# Nanobody substitutions at the surface of a bacterial PIN-domain protein

The target is a putative nucleic-acid-binding protein from bacteria that contains a PIN domain. The site is largely helical and places acidic side chains beside nonpolar ones.

Target sequence: MKVALDTNILAYAEGVNGGARQATTNTWLEAAPIGDVVIPAQALGELFNLLVRKAGRSPADAQEAVLAWRNAYPVVDTSAEIVVQAARLVAHHGLSTWDAVILAAAGAAGCRLLLSEDLQDGFNWGGLTVVNPYTASDRSTDRSTSAKASVDRPASDPYPPLGWLR

Starting nanobody: QVQLVESGGGMVQPGGSLRLSCAASGFNFYLAAMSWVRRAPGKGPEWVSTIQPKDGSTDYADSVKGRFTISRDNAKNTLYLQMNSLKPEDTALYYCAKEKLANPDEYNYWGQGTQVTVSS

Predicted starting complex, target first:
């Protein structure tokens, strides 16, 4: 199952907001197969700006963070067609322009999920679903899940349970 | 704000063992190449070991190969150095450091170090 990451997921992995969600994010990223995770190029640009303006990183250090993400995961470039699709999303669904670019890039990459805290949880567009992984219930008894186990998930459900992050 | 905090140093006799830890915060530890660097009295910094992100591959200075083991726990943002068969020449201040991606012989974040002393 292919999953795209929005900017705030990357920011939490970088320890923004005092690192409150960093451990959960890192556990999920470590468990996920690299080939299943993609990053819209727009999210990398927004991460750079956030790291410099809000996290107090030098531009050089923010650049290194962005390069590390690009080296670790496939990045979906923002093509003219993605911009056209984003414009349709704005016109028909009222998304902000840059959120629409991120969502359209995820759709173009064939993603089933876009992980985001800021977009409306459960928003569905063309088989792509926005999921807020931080509002997933703590269905695990241990808060941290053993989602790193090599056990295969059952045959896919219409919506993967948020517990697969554990 | 970025922090690297080392611990686990101390005094030990030759042949003894110590385990160093480094707690990291304020940056993406999961994607970082992390190193141990040591500074002996009166000497410049000496690279000891590096562990790569993702595949976890490791490399060691010849002086410590077979005696030291670097490891990481990404869920806890913690870097480790297991030091066995310690020698007097291992006496140094040991630093945890994050390598720069663009130049792996350079570091953009350092800890304050933990002292290791090996003497009879």
């Amino acid at each position: 199952m292919k999953v795209a990451l929005d900017t705030n997921i990357l920011a939490y992995a970088e320890g923004v907001n005092g690192g409150a969600r960093q451990a959960t994010t890192n556990t999920w990223l470590e468990a996920a197969p690299i080939g299943d995770v993609v990053i819209p190029a727009q999210a990398l640009g927004e991460l750079f700006n956030l790291l410099v303006r809000k996290a107090g990183r030098s531009p050089a250090d923010a650049q290194e963070a962005v390069l590390a993400w690009r080296n670790a995961y496939p990045v979906v470039d923002t093509s003219a067609e993605i911009v056209v699709q984003a414009a349709r999303l704005v016109a028909h669904h009222g998304l902000s322009t840059w959120d629409a670019v991120i969502l359209a890039a995820a759709g173009a990459a064939g993603c089933r999920l876009l992980l985001s805290e800021d977009l409306q949880d459960g928003f569905n567009w063309g088989g792509l679903t926005v999921v807020n992984p931080y509002t997933a219930s703590d269905r695990s008894t241990d808060r941290s899940t053993s989602a790193k186990a090599s056990v295969d998930r059952p045959a896919s459900d219409p919506y993967p349970p948020l517990g697969w992050l554990r | 704000q970025v922090q690297l905090v080392e611990s686990g140093g101390g005094m030990v006799q030759p042949g003894g063992s110590l385990r160093l830890s480094c707690a990291a915060s304020g940056f993406n530890f999961y994607l970082a190449a992390m190193s141990w660097v040591r500074r002996a009295p009166g000497k410049g910094p000496e690279w000891v070991s590096t562990i790569q992100p993702k595949d976890g591959s490791t490399d060691y200075a010849d002086s410590v190969k077979g005696r030291f083991t670097i490891s990481r726990d990404n869920a806890k943002n913690t870097l480790y150095l297991q030091m066995n068969s310690l020698k007097p020449e291992d006496t140094a201040l040991y630093y945890c450091a994050k390598e720069k991606l663009a130049n792996p012989d350079e570091y953009n974040y350092w800890g304050q170090g933990t002292q290791v002393t090996v003497s009879s």

All structures and effects on binding are computed estimates, presumably plausible, and none is measured. Numbering is sequential along each chain and follows no antibody scheme.

Initially, the binder's CDR1 lies against target residues including Glu14, Glu30 and Trp69, while CDR3 engages target Asp61, Glu64 and Leu67. Each trial modifies the parent sequence, the best design so far, and is compared with it.

## Trial 1: K54W/Y109R

With K54W/Y109R, predicted affinity is much lower. In the parent sequence, Lys54 of CDR2 grazes target Tyr73, and Tyr109 of CDR3 rests against target Asp61 and hydrogen-bonds to it. Although arginine could in principle pair with that aspartate, the variant cannot be placed reliably, and neither substitution can be blamed alone.

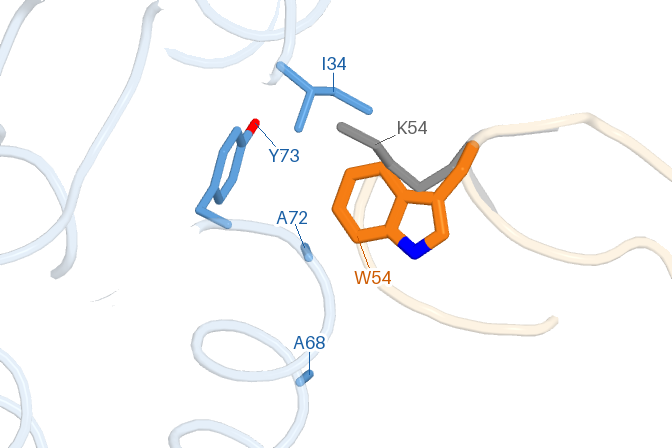
K54W overlaid on the parent pose near target Ala72 and Tyr73, with the old side chain gray, the new one orange and target residues blue. In every panel, a dashed line is a polar contact in that particular model; some don't hold up in repeat predictions, and the text doesn't count them.

## Trial 2: F27Y/L101R

The F27Y/L101R variant is a poorer predicted binder. Binder Phe27 originally hydrogen-bonds through its backbone to target Glu14 and Gln22, while binder Leu101 lies against target Glu64 and Leu67. Arginine may suit that partly nonpolar patch less well, but the new pose is too uncertain to tell.

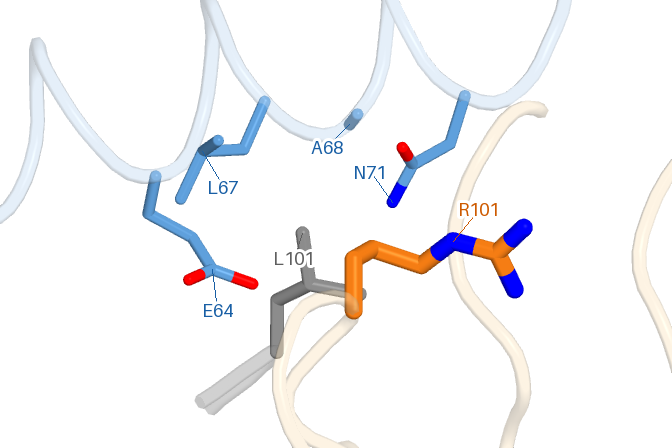
L101R beside target Glu64, Leu67, Ala68 and Asn71.

## Trial 3: G26F/F27I

Computed binding goes down sharply with G26F/F27I. The original CDR1 residues interact through their backbones, Gly26 with target Arg57 and Phe27 with target Glu14 and Gln22. Added bulk and branching could distort this stretch, though no dependable pose emerges to show it.

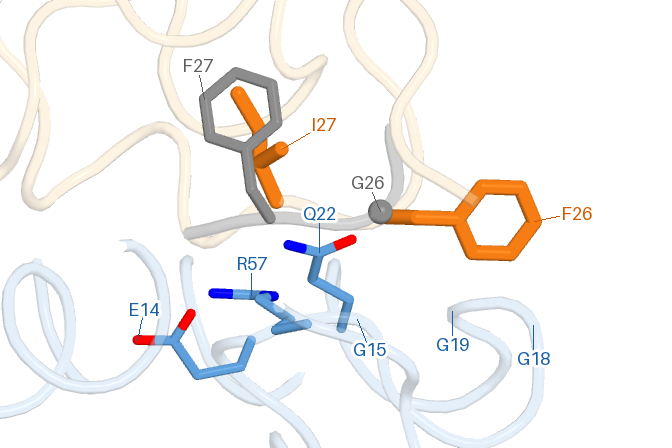
G26F/F27I overlaid on the parent pose near target Glu14, Gln22 and Arg57.

## Trial 4: N28V

N28V improves predicted binding and enters the parent sequence. In CDR1, Asn28 contacts target Ala13 and Glu14, with a backbone hydrogen bond to the latter. Val28 instead sits against target Glu14 and Trp69, suggesting that a compact nonpolar group suits the neighbouring indole ring.

Binder Gly26 and Phe27 lose their backbone hydrogen bonds to the target. In exchange, binder Tyr30 gains contact with target Asn26 and a hydrogen bond to target Tyr73, and binder Leu101 reaches target Ala68.

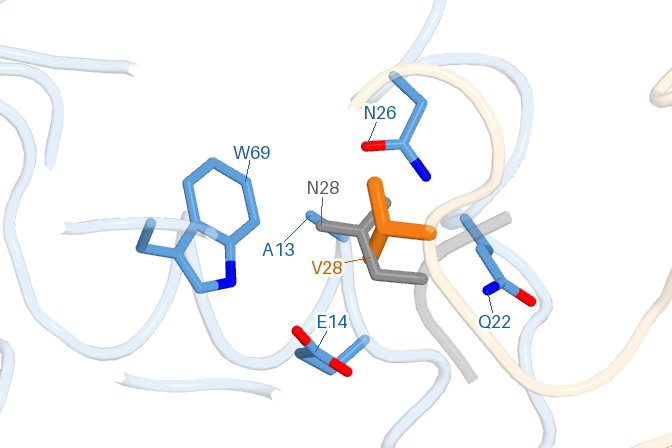
N28V among target Ala13, Glu14, Asn26 and Trp69.

## Trial 5: A102E

The modelled interaction gets weaker with A102E. The backbone of binder Ala102 hydrogen-bonds to target Glu64, whereas Glu102 only brushes target Gln63 and Leu67. The lost bond and an added negative charge near target Glu64 probably outweigh the packing that binder Leu101 gains there.

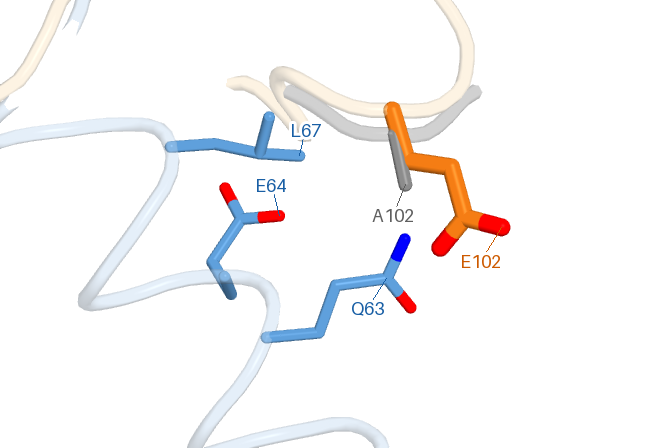
A102E near target Gln63, Glu64 and Leu67.

## Trial 6: Y30S/K100H

Y30S/K100H leaves predicted binding essentially unchanged and is not retained. Binder Ser30 gives up the tyrosine's packing against target Asn26 and Glu30 and its bond to target Tyr73, while binder Val28 loses contact with target Trp69. In CDR3, His100 packs against and hydrogen-bonds to target Glu64, which lysine hardly reaches. A gain in one loop may offset a loss in the other.

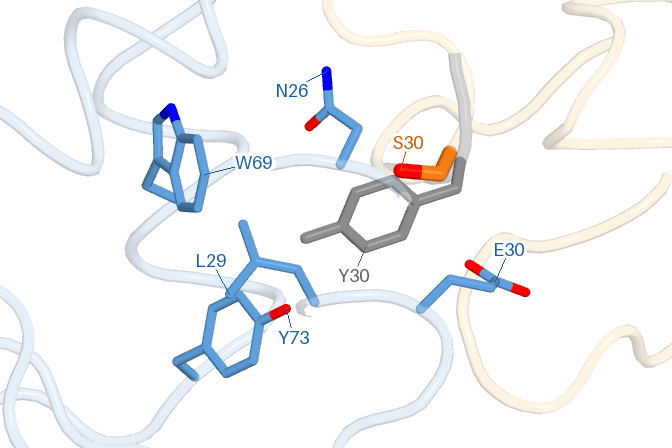
Y30S near target Asn26, Glu30, Trp69 and Tyr73.

## Trial 7: G26D/K100Y

Predicted affinity is higher for G26D/K100Y, which becomes the parent sequence. Binder Asp26, like glycine, makes only marginal contact with target Arg57. Binder Tyr100 settles against target Glu64, as now does binder Tyr109. Aromatic packing around the glutamate is a plausible explanation, although the substitutions are not separated here.

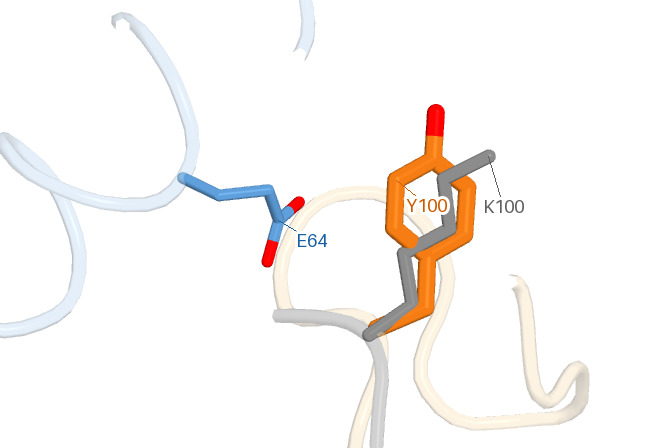
K100Y beside target Glu64.

## Trial 8: K54I

K54I alone greatly reduces predicted binding. Binder Lys54 only skims target Ala72 and Tyr73, and the variant has no reliable placement, so the contacts do not explain the loss. Together with the tryptophan variant in trial 1, this suggests that large hydrophobic residues are poorly tolerated here.

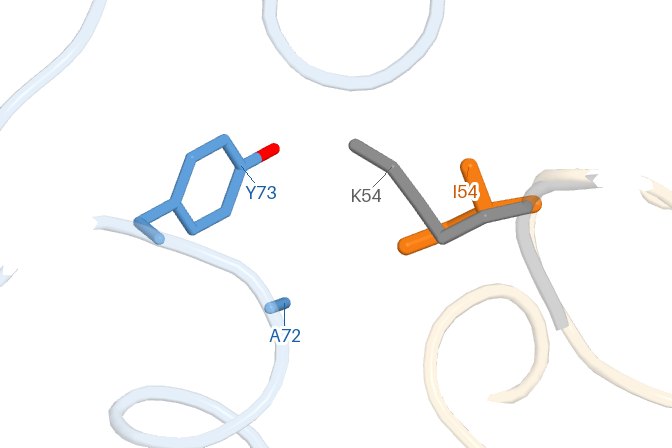
K54I overlaid on the parent pose near target Ala72 and Tyr73.

## Trial 9: L101Q/A102V

L101Q/A102V yields a much poorer predicted binder. Both CDR3 positions keep their backbone bonds to target Glu64. Binder Gln101 loses the leucine's contact with target Leu67, but packs against target Glu64 and Ala68 and hydrogen-bonds to target Asn71. Binder Asn108 also gains a bond to target Glu64, while binder Tyr109 stops packing there. The added polar contacts apparently cannot replace the lost packing, though the bulkier Val102 may contribute.

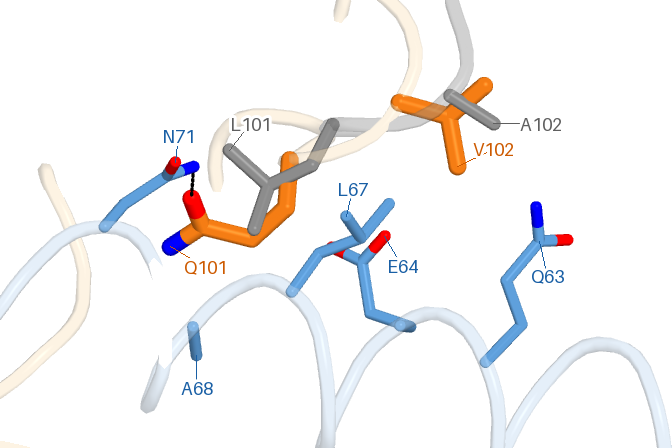
L101Q/A102V beside target Glu64, Leu67, Ala68 and Asn71.

## Trial 10: D26G/E99A

Computed binding goes up with D26G/E99A, and both substitutions are carried forward. The pose shifts, with the restored binder Gly26 still at the fringe of target Arg57. In CDR3, Glu99 lightly touches target Glu64, and Ala99 lightly touches both target Glu64 and Leu165. Removing negative charges may ease repulsion from this acidic site, but neither substitution can be credited alone.

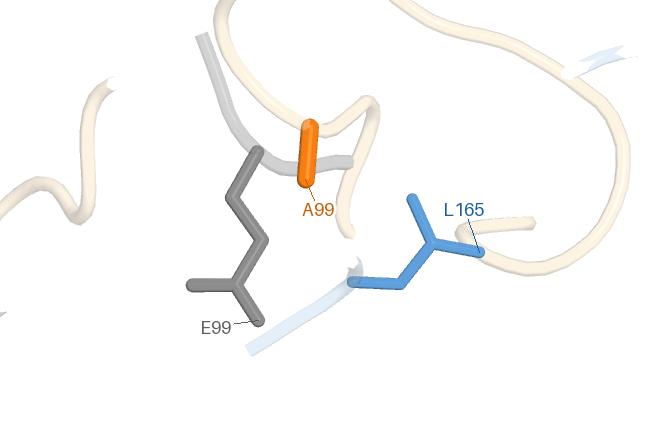
E99A near target Leu165, with the old binder overlaid on the new pose.

## Trial 11: G26Q

G26Q makes the modelled interaction far weaker. The binder shifts, and position 26 trades a glancing contact with target Arg57 for equally slight ones with target Ile34 and Ala72. Glycine's backbone freedom may help seat CDR1, although the aspartate accommodated in trial 7 shows that it is not strictly required.

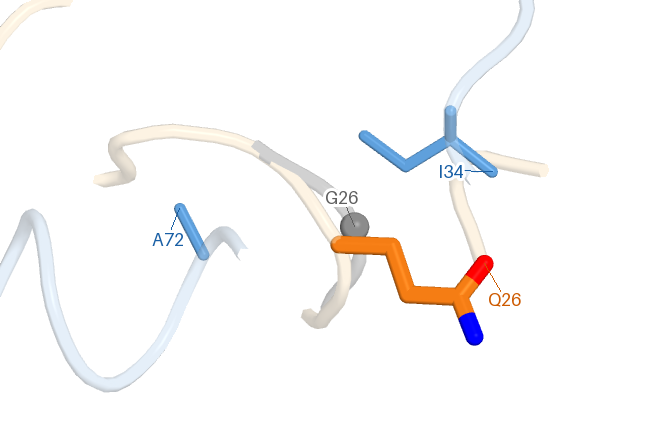
G26Q near target Ile34 and Ala72, with the old binder overlaid on the new pose.

## Trial 12: Y30F/Y107N

Predicted affinity is about the same with Y30F/Y107N, so the parent sequence stands. Binder Phe30 preserves the packing against target Asn26, Leu29 and Glu30 but cannot hydrogen-bond to target Tyr73. Neither residue at binder position 107 makes a persistent contact. The pose shifts, and binder Lys54 gains a bond to the backbone of target Ala72. The ring at position 30 therefore seems more important than its hydroxyl, though compensation is possible.

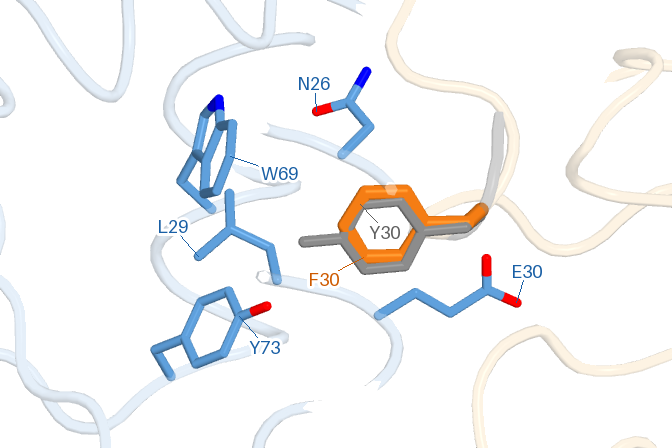
Y30F among target Asn26, Leu29, Glu30 and Tyr73.

## Trial 13: Q52D/A99K

Predicted binding is strongly reduced by Q52D/A99K. In the parent sequence, Gln52 of CDR2 hydrogen-bonds to the backbone of target Arg166, and Ala99 lies close to target Leu165. Aspartate lacks glutamine's reach and donor group, and lysine may be too long for its space. Without a credible pose, both explanations remain tentative.

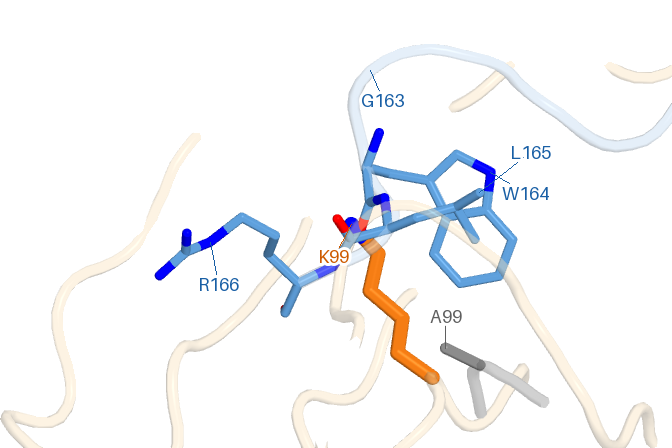
A99K overlaid on the parent pose near target Trp164, Leu165 and Arg166.

## Trial 14: K98S/D105A

With K98S/D105A, computed binding goes down steeply. Serine cannot reproduce the salt bridge from binder Lys98 to target Glu64, whereas binder Asp105 has only a faint contact with target Pro160 to lose. The missing charge pair is the likelier cause, but the substitutions are untested singly and the variant's placement is uncertain.

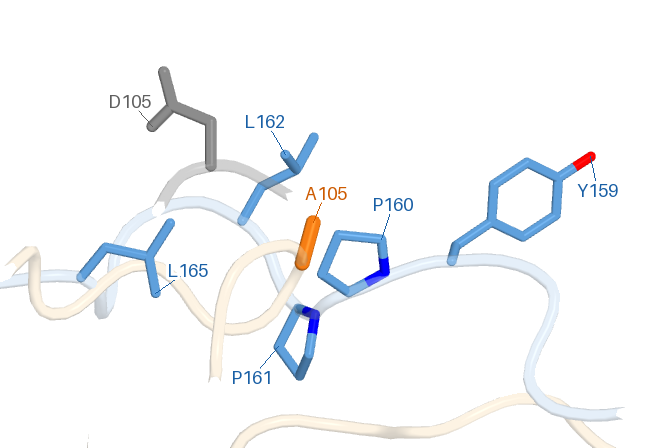
D105A overlaid on the parent pose near target Tyr159, Pro160 and Pro161.

## Trial 15: Q52D/E106L

The Q52D/E106L variant has far lower predicted affinity. It adopts a different pose, in which binder Asp52 lacks the bond to target Arg166 and finds no lasting partner. Binder position 106 moves from the edge of target Pro160 to that of target Asp152. Both variants containing Q52D fare badly, which implicates that substitution without isolating it.

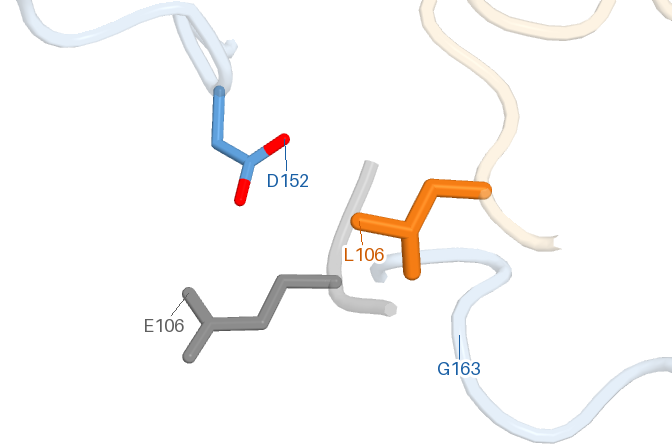
E106L near target Asp152 and Gly163, with the old binder overlaid on the new pose.

## The N28V/E99A/K100Y design

The best design comes from trial 10. It differs from the start by N28V/E99A/K100Y and is a far better predicted binder, with a confidently modelled interface.

Final sequence: QVQLVESGGGMVQPGGSLRLSCAASGFVFYLAAMSWVRRAPGKGPEWVSTIQPKDGSTDYADSVKGRFTISRDNAKNTLYLQMNSLKPEDTALYYCAKAYLANPDEYNYWGQGTQVTVSS

Its framework also participates. Binder Val37 and Trp47 lie against target Trp164, binder Arg39 forms a salt bridge with target Asp157, and binder Asn74 hydrogen-bonds to target Glu30.

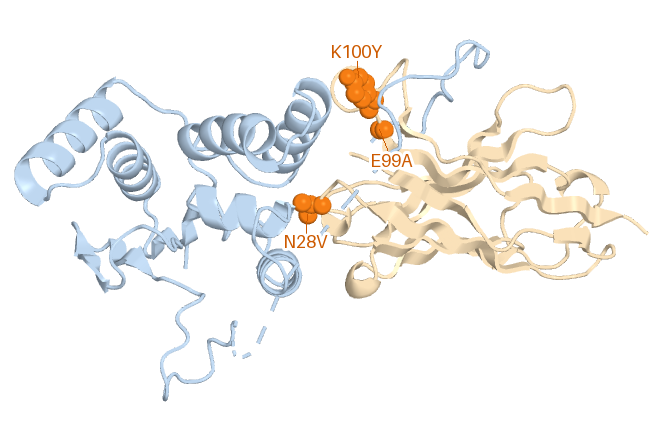
The final complex, with the target pale blue, the binder pale orange and the N28V/E99A/K100Y side chains as orange spheres.

## What the predictions favor

The predictions favor a CDR3 organized around target Glu64, with a salt bridge from Lys98, aromatic packing from Tyr100 and Tyr109, and backbone hydrogen bonds from positions 101 and 102. Leucine at binder position 101 suits target Leu67 and Ala68, and small neutral residues appear to suit positions 99 and 102.

In CDR1, they favor glycine at 26, nonpolar Val28 and Leu31 against target Trp69, and an aromatic ring at 30. CDR2 is best left with Gln52 and Lys54, and the framework with its hydrophobic contact to target Trp164.

They argue against acidic residues near target Glu64, polar replacements for binder Leu101, large side chains at binder position 26 and bulky hydrophobic ones at 54. Several of these preferences rest on paired substitutions and are correspondingly less certain.